# Substitutions in a minibinder against an HMA domain

A histidine stood out at this site, set within the two-cysteine motif typical of heavy-metal-associated (HMA) domains. The target was an HMA domain-containing protein from Alicyclobacillaceae, possibly just one domain of it, and the binder was an 85-residue minibinder.

Target sequence: MAEMTVKVLGMTCDHCKRAVEQALQALPGVSKAQANVAAGLATIEFTKQLSEEAVKVAIEDAGYDWGGKA

Starting binder: MKSLDEILEEALKEIKKNPKVTTRRVLRKKLIGFLHELGVSDEELEEIFEKHEDELKSKNYEKAKKVIKKVRKELREVIEKAKLR

The two are predicted to dock like this:
């Protein structure tokens, strides 16, 4: 089990948080995705190789901006 | 200032031109500033999007046309409610 923490710009509400979590949870090999609106961070737990590019695309596809690895 | 209908038509044109982006990405980027000026919150927009999440995750132009018709109706409702506040 591995973990990645990333910055996500534009999460301002609980529904925003859920949208980001759902997008990350849909990535192959992701077991858990948890976002924190106050911190502007998402933590991703995964069991298979997970690229930064895949995470960035998932966040942007949901309509939010990738802020880089924390 | 653009109208809701003008913004949604611009979104459809962008989706047609760019098969690599989701409908959700295009709609949120084009709507968020306009909606804020009208007093509609990020929460209200995301509540609408949650109802149509499967269609909004698509990169398909024909699906985008269908879901935008649904979202247009719901956006008009929340904009009207915001005017009454």
């Amino acid at each position: 089990m591995a973990e990645m923490t990333v910055k996500v710009l534009g999460m301002t509400c609980d529904h925003c948080k859920r949208a980001v979590e759902q997008a990350l949870q849909a990535l192959p090999g992701v077991s858990k995705a948890q976002a924190n609106v106050a911190a502007g961070l998402a933590t991703i737990e995964f069991t298979k190789q997970l690229s930064e590019e895949a995470v960035k695309v998932a966040i942007e596809d949901a309509g939010y901006d990738w802020g880089g690895k924390a | 200032m653009k109208s809701l209908d003008e913004i949604l038509e611009e979104a459809l044109k962008e989706i047609k031109k760019n098969p690599k982006v989701t409908t959700r990405r295009v709609l949120r980027k084009k709507l968020i500033g306009f909606l804020h000026e009208l007093g509609v919150s990020d929460e209200e927009l995301e509540e609408i999007f949650e109802k149509h999440e499967d269609e909004l995750k698509s990169k398909n132009y024909e699906k985008a046309k269908k879901v935008i018709k649904k979202v247009r109706k719901e956006l008009r409702e929340v904009i009207e409610k915001a005017k009454l506040r």

All structures and binding effects described here were predicted by computation, and none was measured in a laboratory.

The histidine, target H15, lay in a helix with C16, R18, A19 and Q22, just after a loop carrying G10, T12 and C13. Alongside, a second target helix ended in E60, D61 and A62 and ran into a loop at G63 and Y64. The starting binder faced the histidine side with D42, E43, E46, E47 and E50 of its helix 3. It met the other side with loop residue T22 and with R24, R25 and R28 of helix 2.

A script chose the substitutions. Each mutant was built on, and compared with, the best design so far, called the incumbent.

## Mutant 1: T22K and E46T

Binder T22 lay against target D61 and hydrogen-bonded to its backbone, while binder E46 rested on H15 and C16 and hydrogen-bonded to Y64. In silico, T22K with E46T lowered affinity sharply. No reliable pose emerged, and the starting design stayed. Lysine lacks threonine's close-in hydroxyl, and threonine lacks glutamate's reach, so either change could have been responsible.

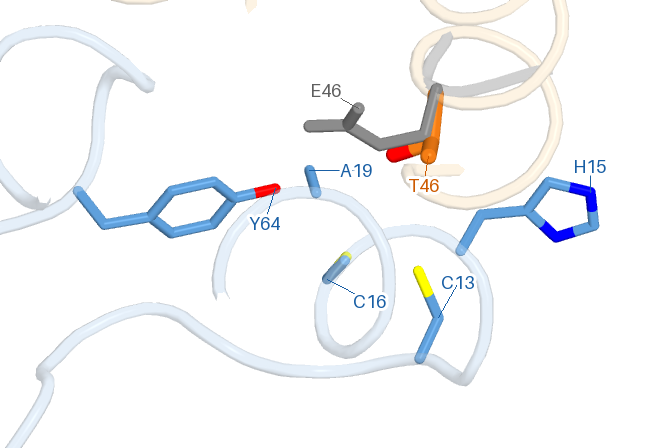
E46T laid onto the earlier design's pose near target C13, H15, C16, A19 and Y64, with the old side chain gray, the new one orange and target residues blue. Here and below, any dashes link polar atoms that lie close in one sampled model; the discussion ignores those that don't recur across predictions.

## Mutant 2: K29L

K29, in binder helix 2, only grazed target D65. Once K29L was made, the predicted interaction was badly undermined. The mutant could not be placed with confidence and was dropped. Losing a positive charge near an aspartate may have mattered, but so faint a contact did not explain so large an effect.

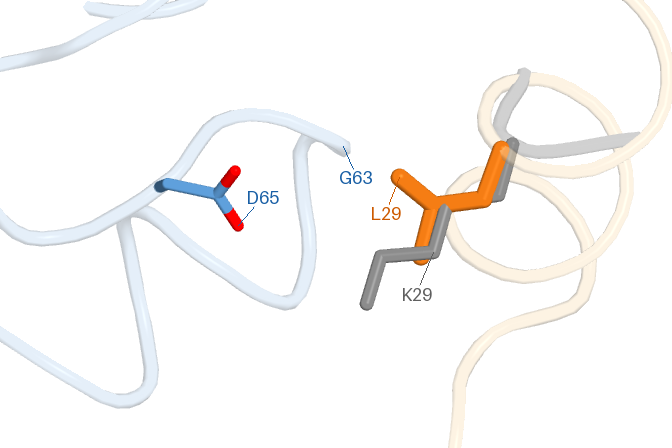
K29L with target G63 and D65.

## Mutant 3: K29L and K57M

K29L returned, this time with K57M in binder helix 3. K29 had brushed target D65, and K57 had made no lasting contact. Against the incumbent, the pair was predicted to bind more strongly, and both substitutions were carried forward.

M57 settled against target D61 and A62, while L29 just reached G63. Binder R25 gave up its salt bridge to E60 and its contact with D61, gaining a hydrogen bond to the E60 backbone, contact with G63 and a salt bridge to D65. Only K57M separated this mutant from the previous one, which suggested that methionine's flexible, nonpolar chain supplied useful packing. Whether L29 helped alongside it remained unknown.

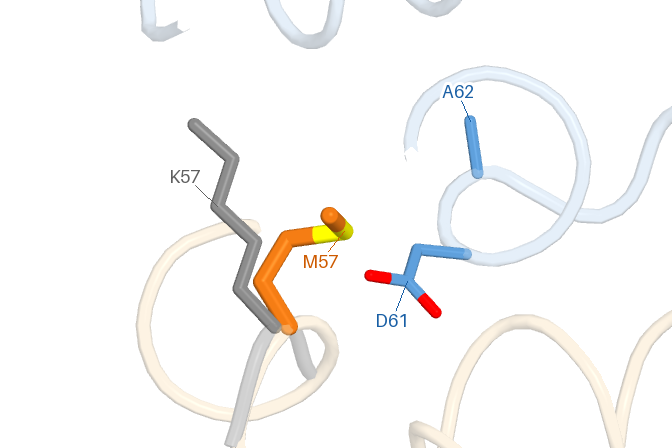
K57M with target D61 and A62.

## Mutant 4: E43L

Binder E43 lay against target C13 and H15 and hydrogen-bonded to the histidine. With E43L introduced, computed affinity fell steeply. No dependable pose was found, and the incumbent stood. Leucine's side chain cannot hydrogen-bond, so this approach to H15 probably needed a polar partner.

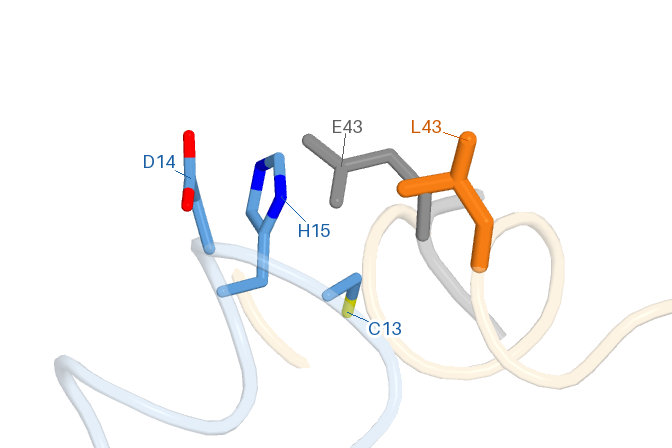
E43L with target C13, D14 and H15.

## Mutant 5: G33A

G33 sat in binder helix 2 without any regular contact with the target. For the G33A mutant, predicted binding improved, and it became the incumbent. A33 made no regular contact either, so the interface offered no explanation. Alanine favors helices more than glycine does and may have steadied the helix carrying R24, R25 and R28.

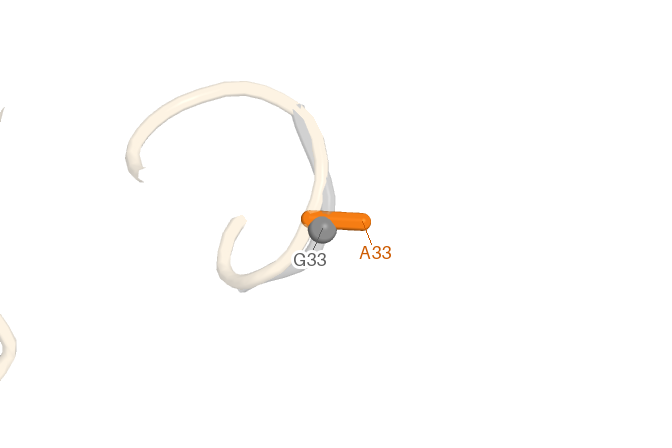
G33A, with no target residue close enough to be drawn.

## Mutant 6: R28K

Binder R28 hydrogen-bonded to the backbone of target G10 and G63 and leaned on G63 and Y64. In silico, R28K cut affinity severely. The complex lost its well-defined pose, and arginine was retained. Lysine kept the charge, so the likely requirement was arginine's broad guanidinium group, which can donate hydrogen bonds to both target loops at once.

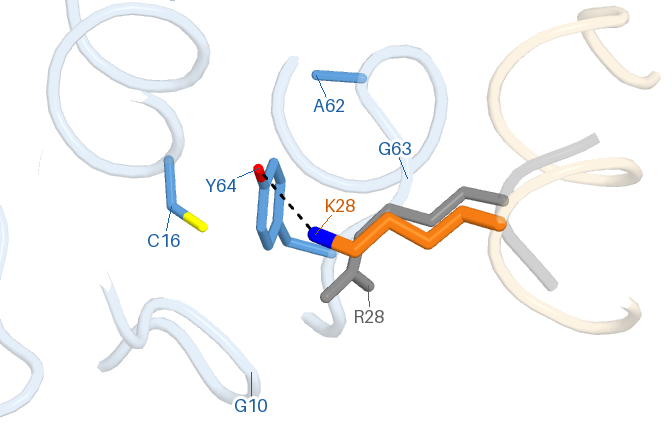
R28K with target G10, C16, A62, G63 and Y64.

## Mutant 7: E50R

Binder E50 touched and hydrogen-bonded to target H15 and formed a salt bridge with R18. Once E50R was made, the modelled interaction was greatly weakened, and the substitution was discarded. R50 put a positive charge close to R18, and binder E47 lost contact with H15. Turning an attraction into a repulsion was the probable cause.

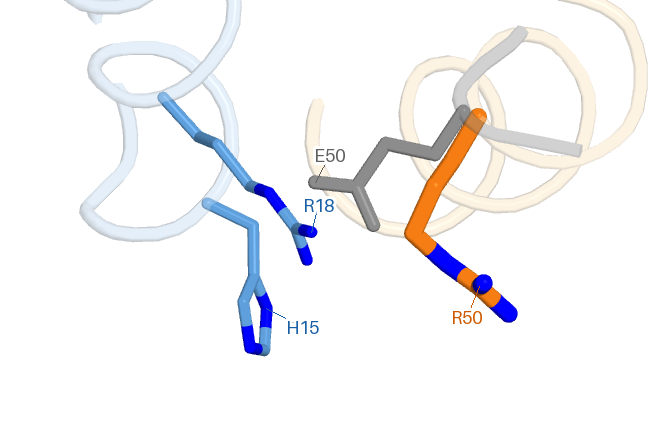
E50R with target H15 and R18.

## Mutant 8: E47I

E47, in binder helix 3, rested against target H15 without hydrogen-bonding to it. Compared with the incumbent, E47I gave stronger predicted binding and was adopted. I47 kept the contact, although binder E50 lost its hydrogen bond to H15. Since position 47 seemed to supply only packing, a nonpolar side chain may have suited the histidine ring better than another charge on an already acidic face.

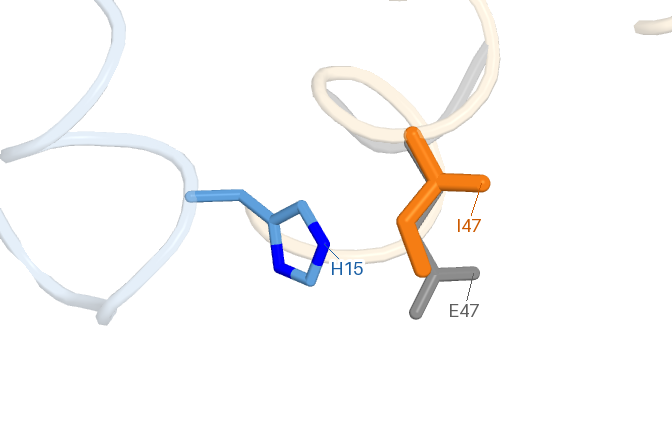
E47I with target H15.

## Mutant 9: L29Y and K59S

Binder L29 skimmed target G63, and K59, in a binder loop, formed a salt bridge with D61. With L29Y and K59S introduced, predicted affinity dropped heavily. The pose became uncertain, and neither was kept. Serine could not supply the salt bridge and tyrosine may have crowded the target loop, but their effects could not be separated.

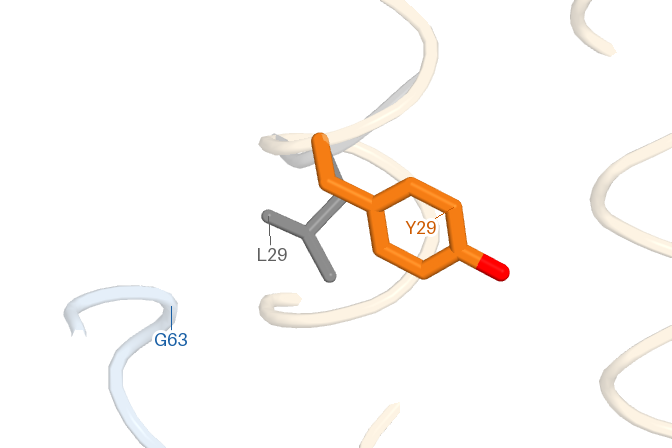
L29Y laid onto the earlier design's pose near target G63.

## Mutant 10: R28Y and E53Q

Binder R28 linked the backbones of target G10 and G63 and by now also hydrogen-bonded to Y64, while binder E53 scarcely reached Q22. For the R28Y and E53Q mutant, expected binding deteriorated greatly. No convincing complex formed, and the incumbent remained. A tyrosine hydroxyl was unlikely to replace arginine's network, though E53Q could not be cleared.

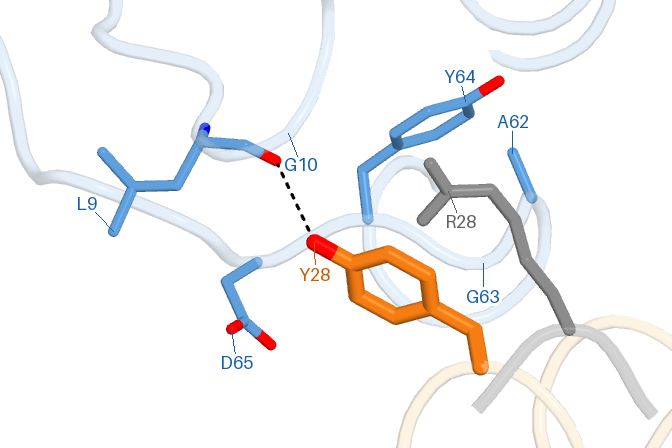
R28Y with target L9, G10, A62, G63, Y64 and D65.

## Mutant 11: R28F and E50D

Binder R28 bridged the two target loops, and binder E50 lay on H15 while pairing with R18. In silico, R28F with E50D reduced affinity drastically. The mutant had no trustworthy pose and was set aside. Phenylalanine has no side-chain hydrogen-bond donor, and the shorter aspartate may have fallen short of R18; either could have contributed.

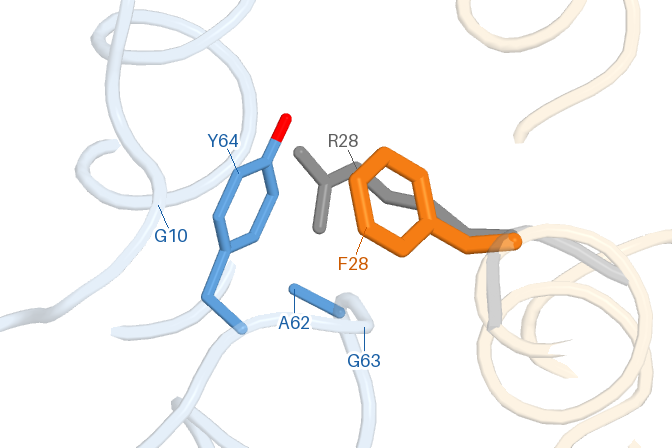
R28F laid onto the earlier design's pose near target G10, A62, G63 and Y64.

## Mutant 12: R25H and E46Y

Binder R25 lay along target E60 and hydrogen-bonded to its backbone, while binder E46 contacted H15, C16 and Y64. Once R25H and E46Y were made, the computed interaction was severely undermined. The binder's placement was unresolved, and both were rejected. Histidine is shorter than arginine and mostly neutral, and tyrosine may have been too bulky beside C16, but the blame could not be divided.

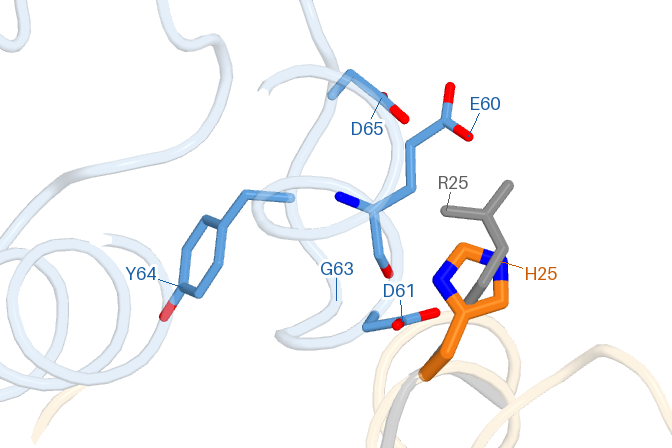
R25H laid onto the earlier design's pose near target E60, D61, G63, Y64 and D65.

## Mutant 13: R28Q and E50Q

Binder R28 held target G10, G63 and Y64, and binder E50 met H15 and R18. Set against the incumbent, R28Q with E50Q was far weaker in prediction. It yielded no secure pose and went no further. Glutamine can hydrogen-bond, but it lacks arginine's length and glutamate's charge, so both anchors may have suffered.

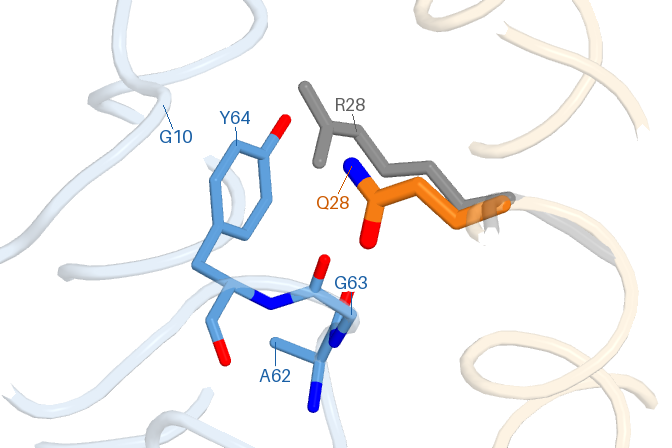
R28Q laid onto the earlier design's pose near target G10, A62, G63 and Y64.

## Mutant 14: R24Q and E50D

Binder R24 pressed against target A62 and hydrogen-bonded to its backbone, while binder E50 paired with R18 beside H15. With R24Q and E50D introduced, modelled affinity plunged. The pose was unreliable, and the incumbent held. Both side chains became shorter and may have missed their partners. E50D had again come with another change, leaving its own cost unknown.

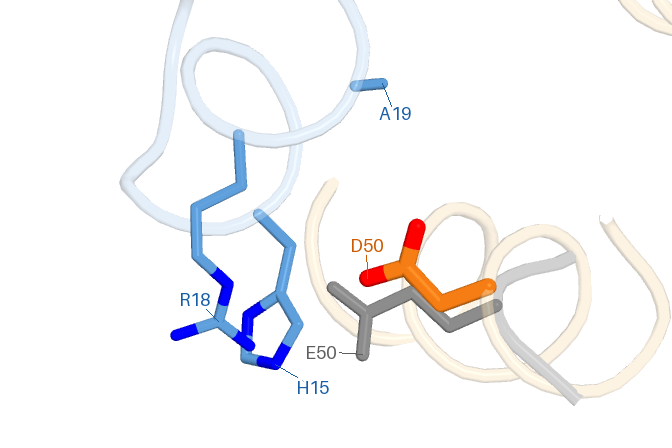
E50D laid onto the earlier design's pose near target H15, R18 and A19.

## Mutant 15: E46M

Binder E46 sat against target H15 and C16, with a hydrogen bond to Y64. For the E46M mutant, predicted binding deteriorated sharply. No clear binding mode remained, and glutamate was kept. Methionine has comparable reach, so the carboxylate itself was probably needed, a reading consistent with the earlier threonine and tyrosine mutants.

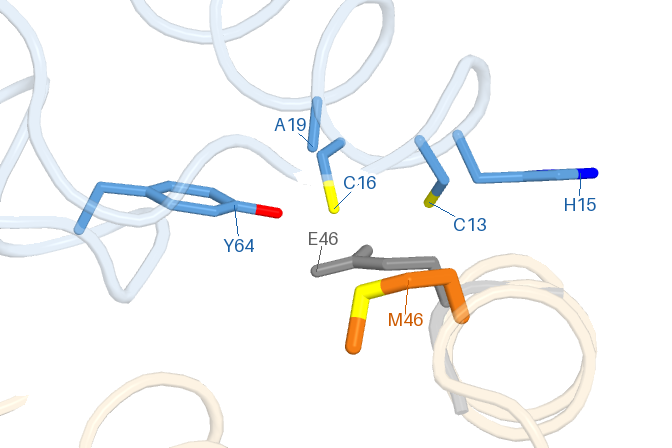
E46M with target C13, H15, C16, A19 and Y64.

## Mutant 16: R24Y

Binder R24 touched target A62 and hydrogen-bonded to its backbone at the end of a helix. In silico, R24Y lowered affinity by a wide margin. The mutant was not confidently positioned and was dropped. Helix C-termini expose carbonyl oxygens that favor a positively charged donor, which may explain why neither tyrosine here nor glutamine earlier appeared to stand in for arginine.

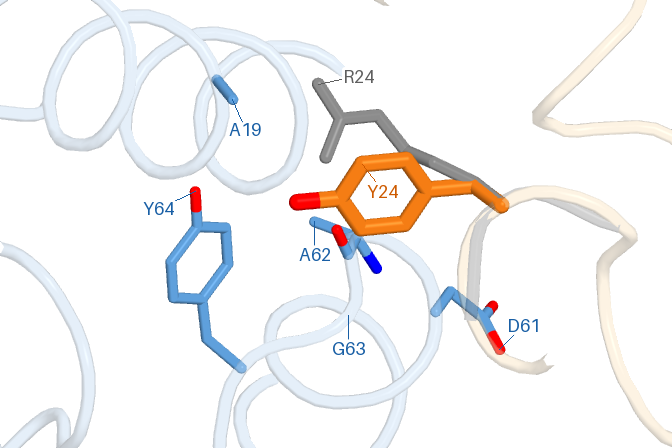
R24Y laid onto the earlier design's pose near target A19, D61, A62, G63 and Y64.

## Mutant 17: R28I and E50R

Binder R28 hydrogen-bonded to target G10, G63 and Y64, and binder E50 formed the salt bridge with R18. Once R28I and E50R were made, the predicted interaction was gravely weakened. No credible pose survived, and the incumbent was unchanged. E50R had already been costly alone, so isoleucine's share was unknown, although its side chain could make none of arginine's hydrogen bonds.

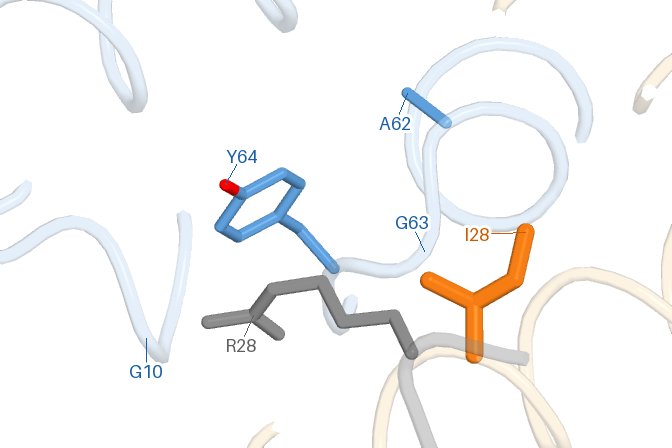
R28I laid onto the earlier design's pose near target G10, A62, G63 and Y64.

## Mutant 18: R25K

Binder R25 rested on target E60 and hydrogen-bonded to its backbone. Relative to the incumbent, R25K was predicted to be much weaker, and it was not kept.

K25 touched E60 and D61 but lacked the backbone hydrogen bond. Binder R28 lost its bond to Y64 and K59 its salt bridge to D61, though E50 regained a hydrogen bond to H15. Charge alone again seemed insufficient, and arginine may have helped to hold the neighboring contacts in register.

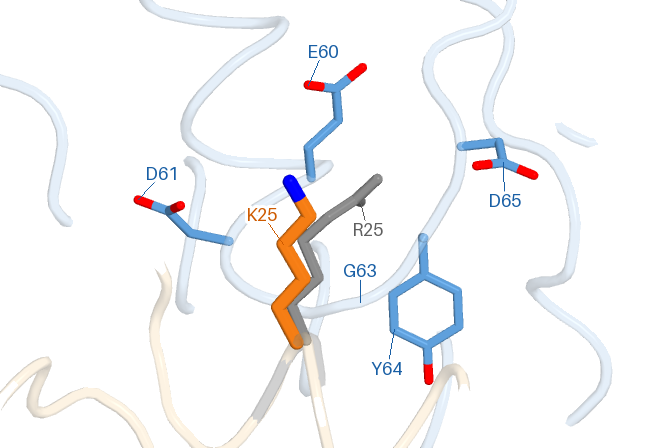
R25K with target E60, D61, G63, Y64 and D65.

## Mutant 19: M57L

Binder M57 lay against target D61. With M57L introduced, computed affinity fell a long way, and methionine stayed. L57 only brushed D61, and binder R28 lost its hydrogen bond to Y64. Leucine is also nonpolar but is shorter and branched, while the original lysine was long but charged. The position therefore seemed to need both reach and nonpolar character.

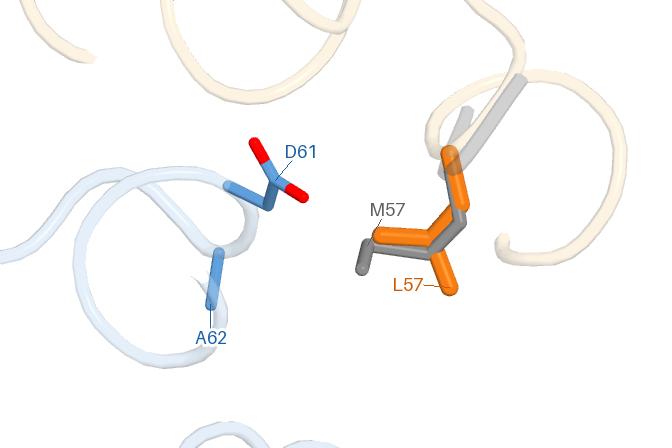
M57L with target D61 and A62.

## What the predictions favored

The best design overall was mutant 8, carrying K29L, G33A, E47I and K57M. It was predicted to bind far better than the starting design, with a confidently modelled interface.

Final binder: MKSLDEILEEALKEIKKNPKVTTRRVLRLKLIAFLHELGVSDEELEIIFEKHEDELMSKNYEKAKKVIKKVRKELREVIEKAKLR

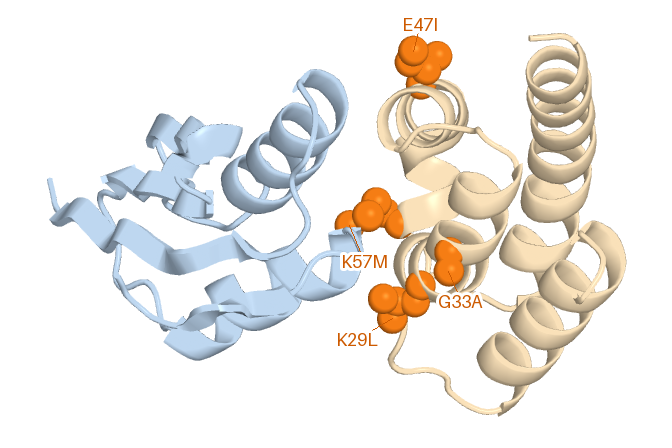
The whole final complex, with the target pale blue, the binder pale orange and the side chains that differ from the start as orange spheres.

On one side of the site, the predictions favored arginines that could hydrogen-bond to the target's backbone: binder R24 to A62, R25 to E60, and R28 to G10 and G63, with a further bond to Y64. On the other, they favored glutamates: binder E43 for H15, E46 for Y64, and E50 opposite R18. Binder T22 and K59 at target D61, and D42 at T12, completed the interface but were never tested individually.

Nonpolar side chains were favored where no hydrogen bond or salt bridge to the target had to be replaced, with isoleucine at binder position 47 against H15 and methionine at 57 against D61. Alanine was preferred to glycine at 33, away from the interface.

The predictions argued against nonpolar residues at 43 and 46, a positive charge facing target R18, tyrosine at 24, and K29L without K57M. Even lysine at 25 or 28 and leucine at 57 were strongly disfavored, so this target appeared to want the right reach and hydrogen-bond geometry as well as the right charge or hydrophobicity.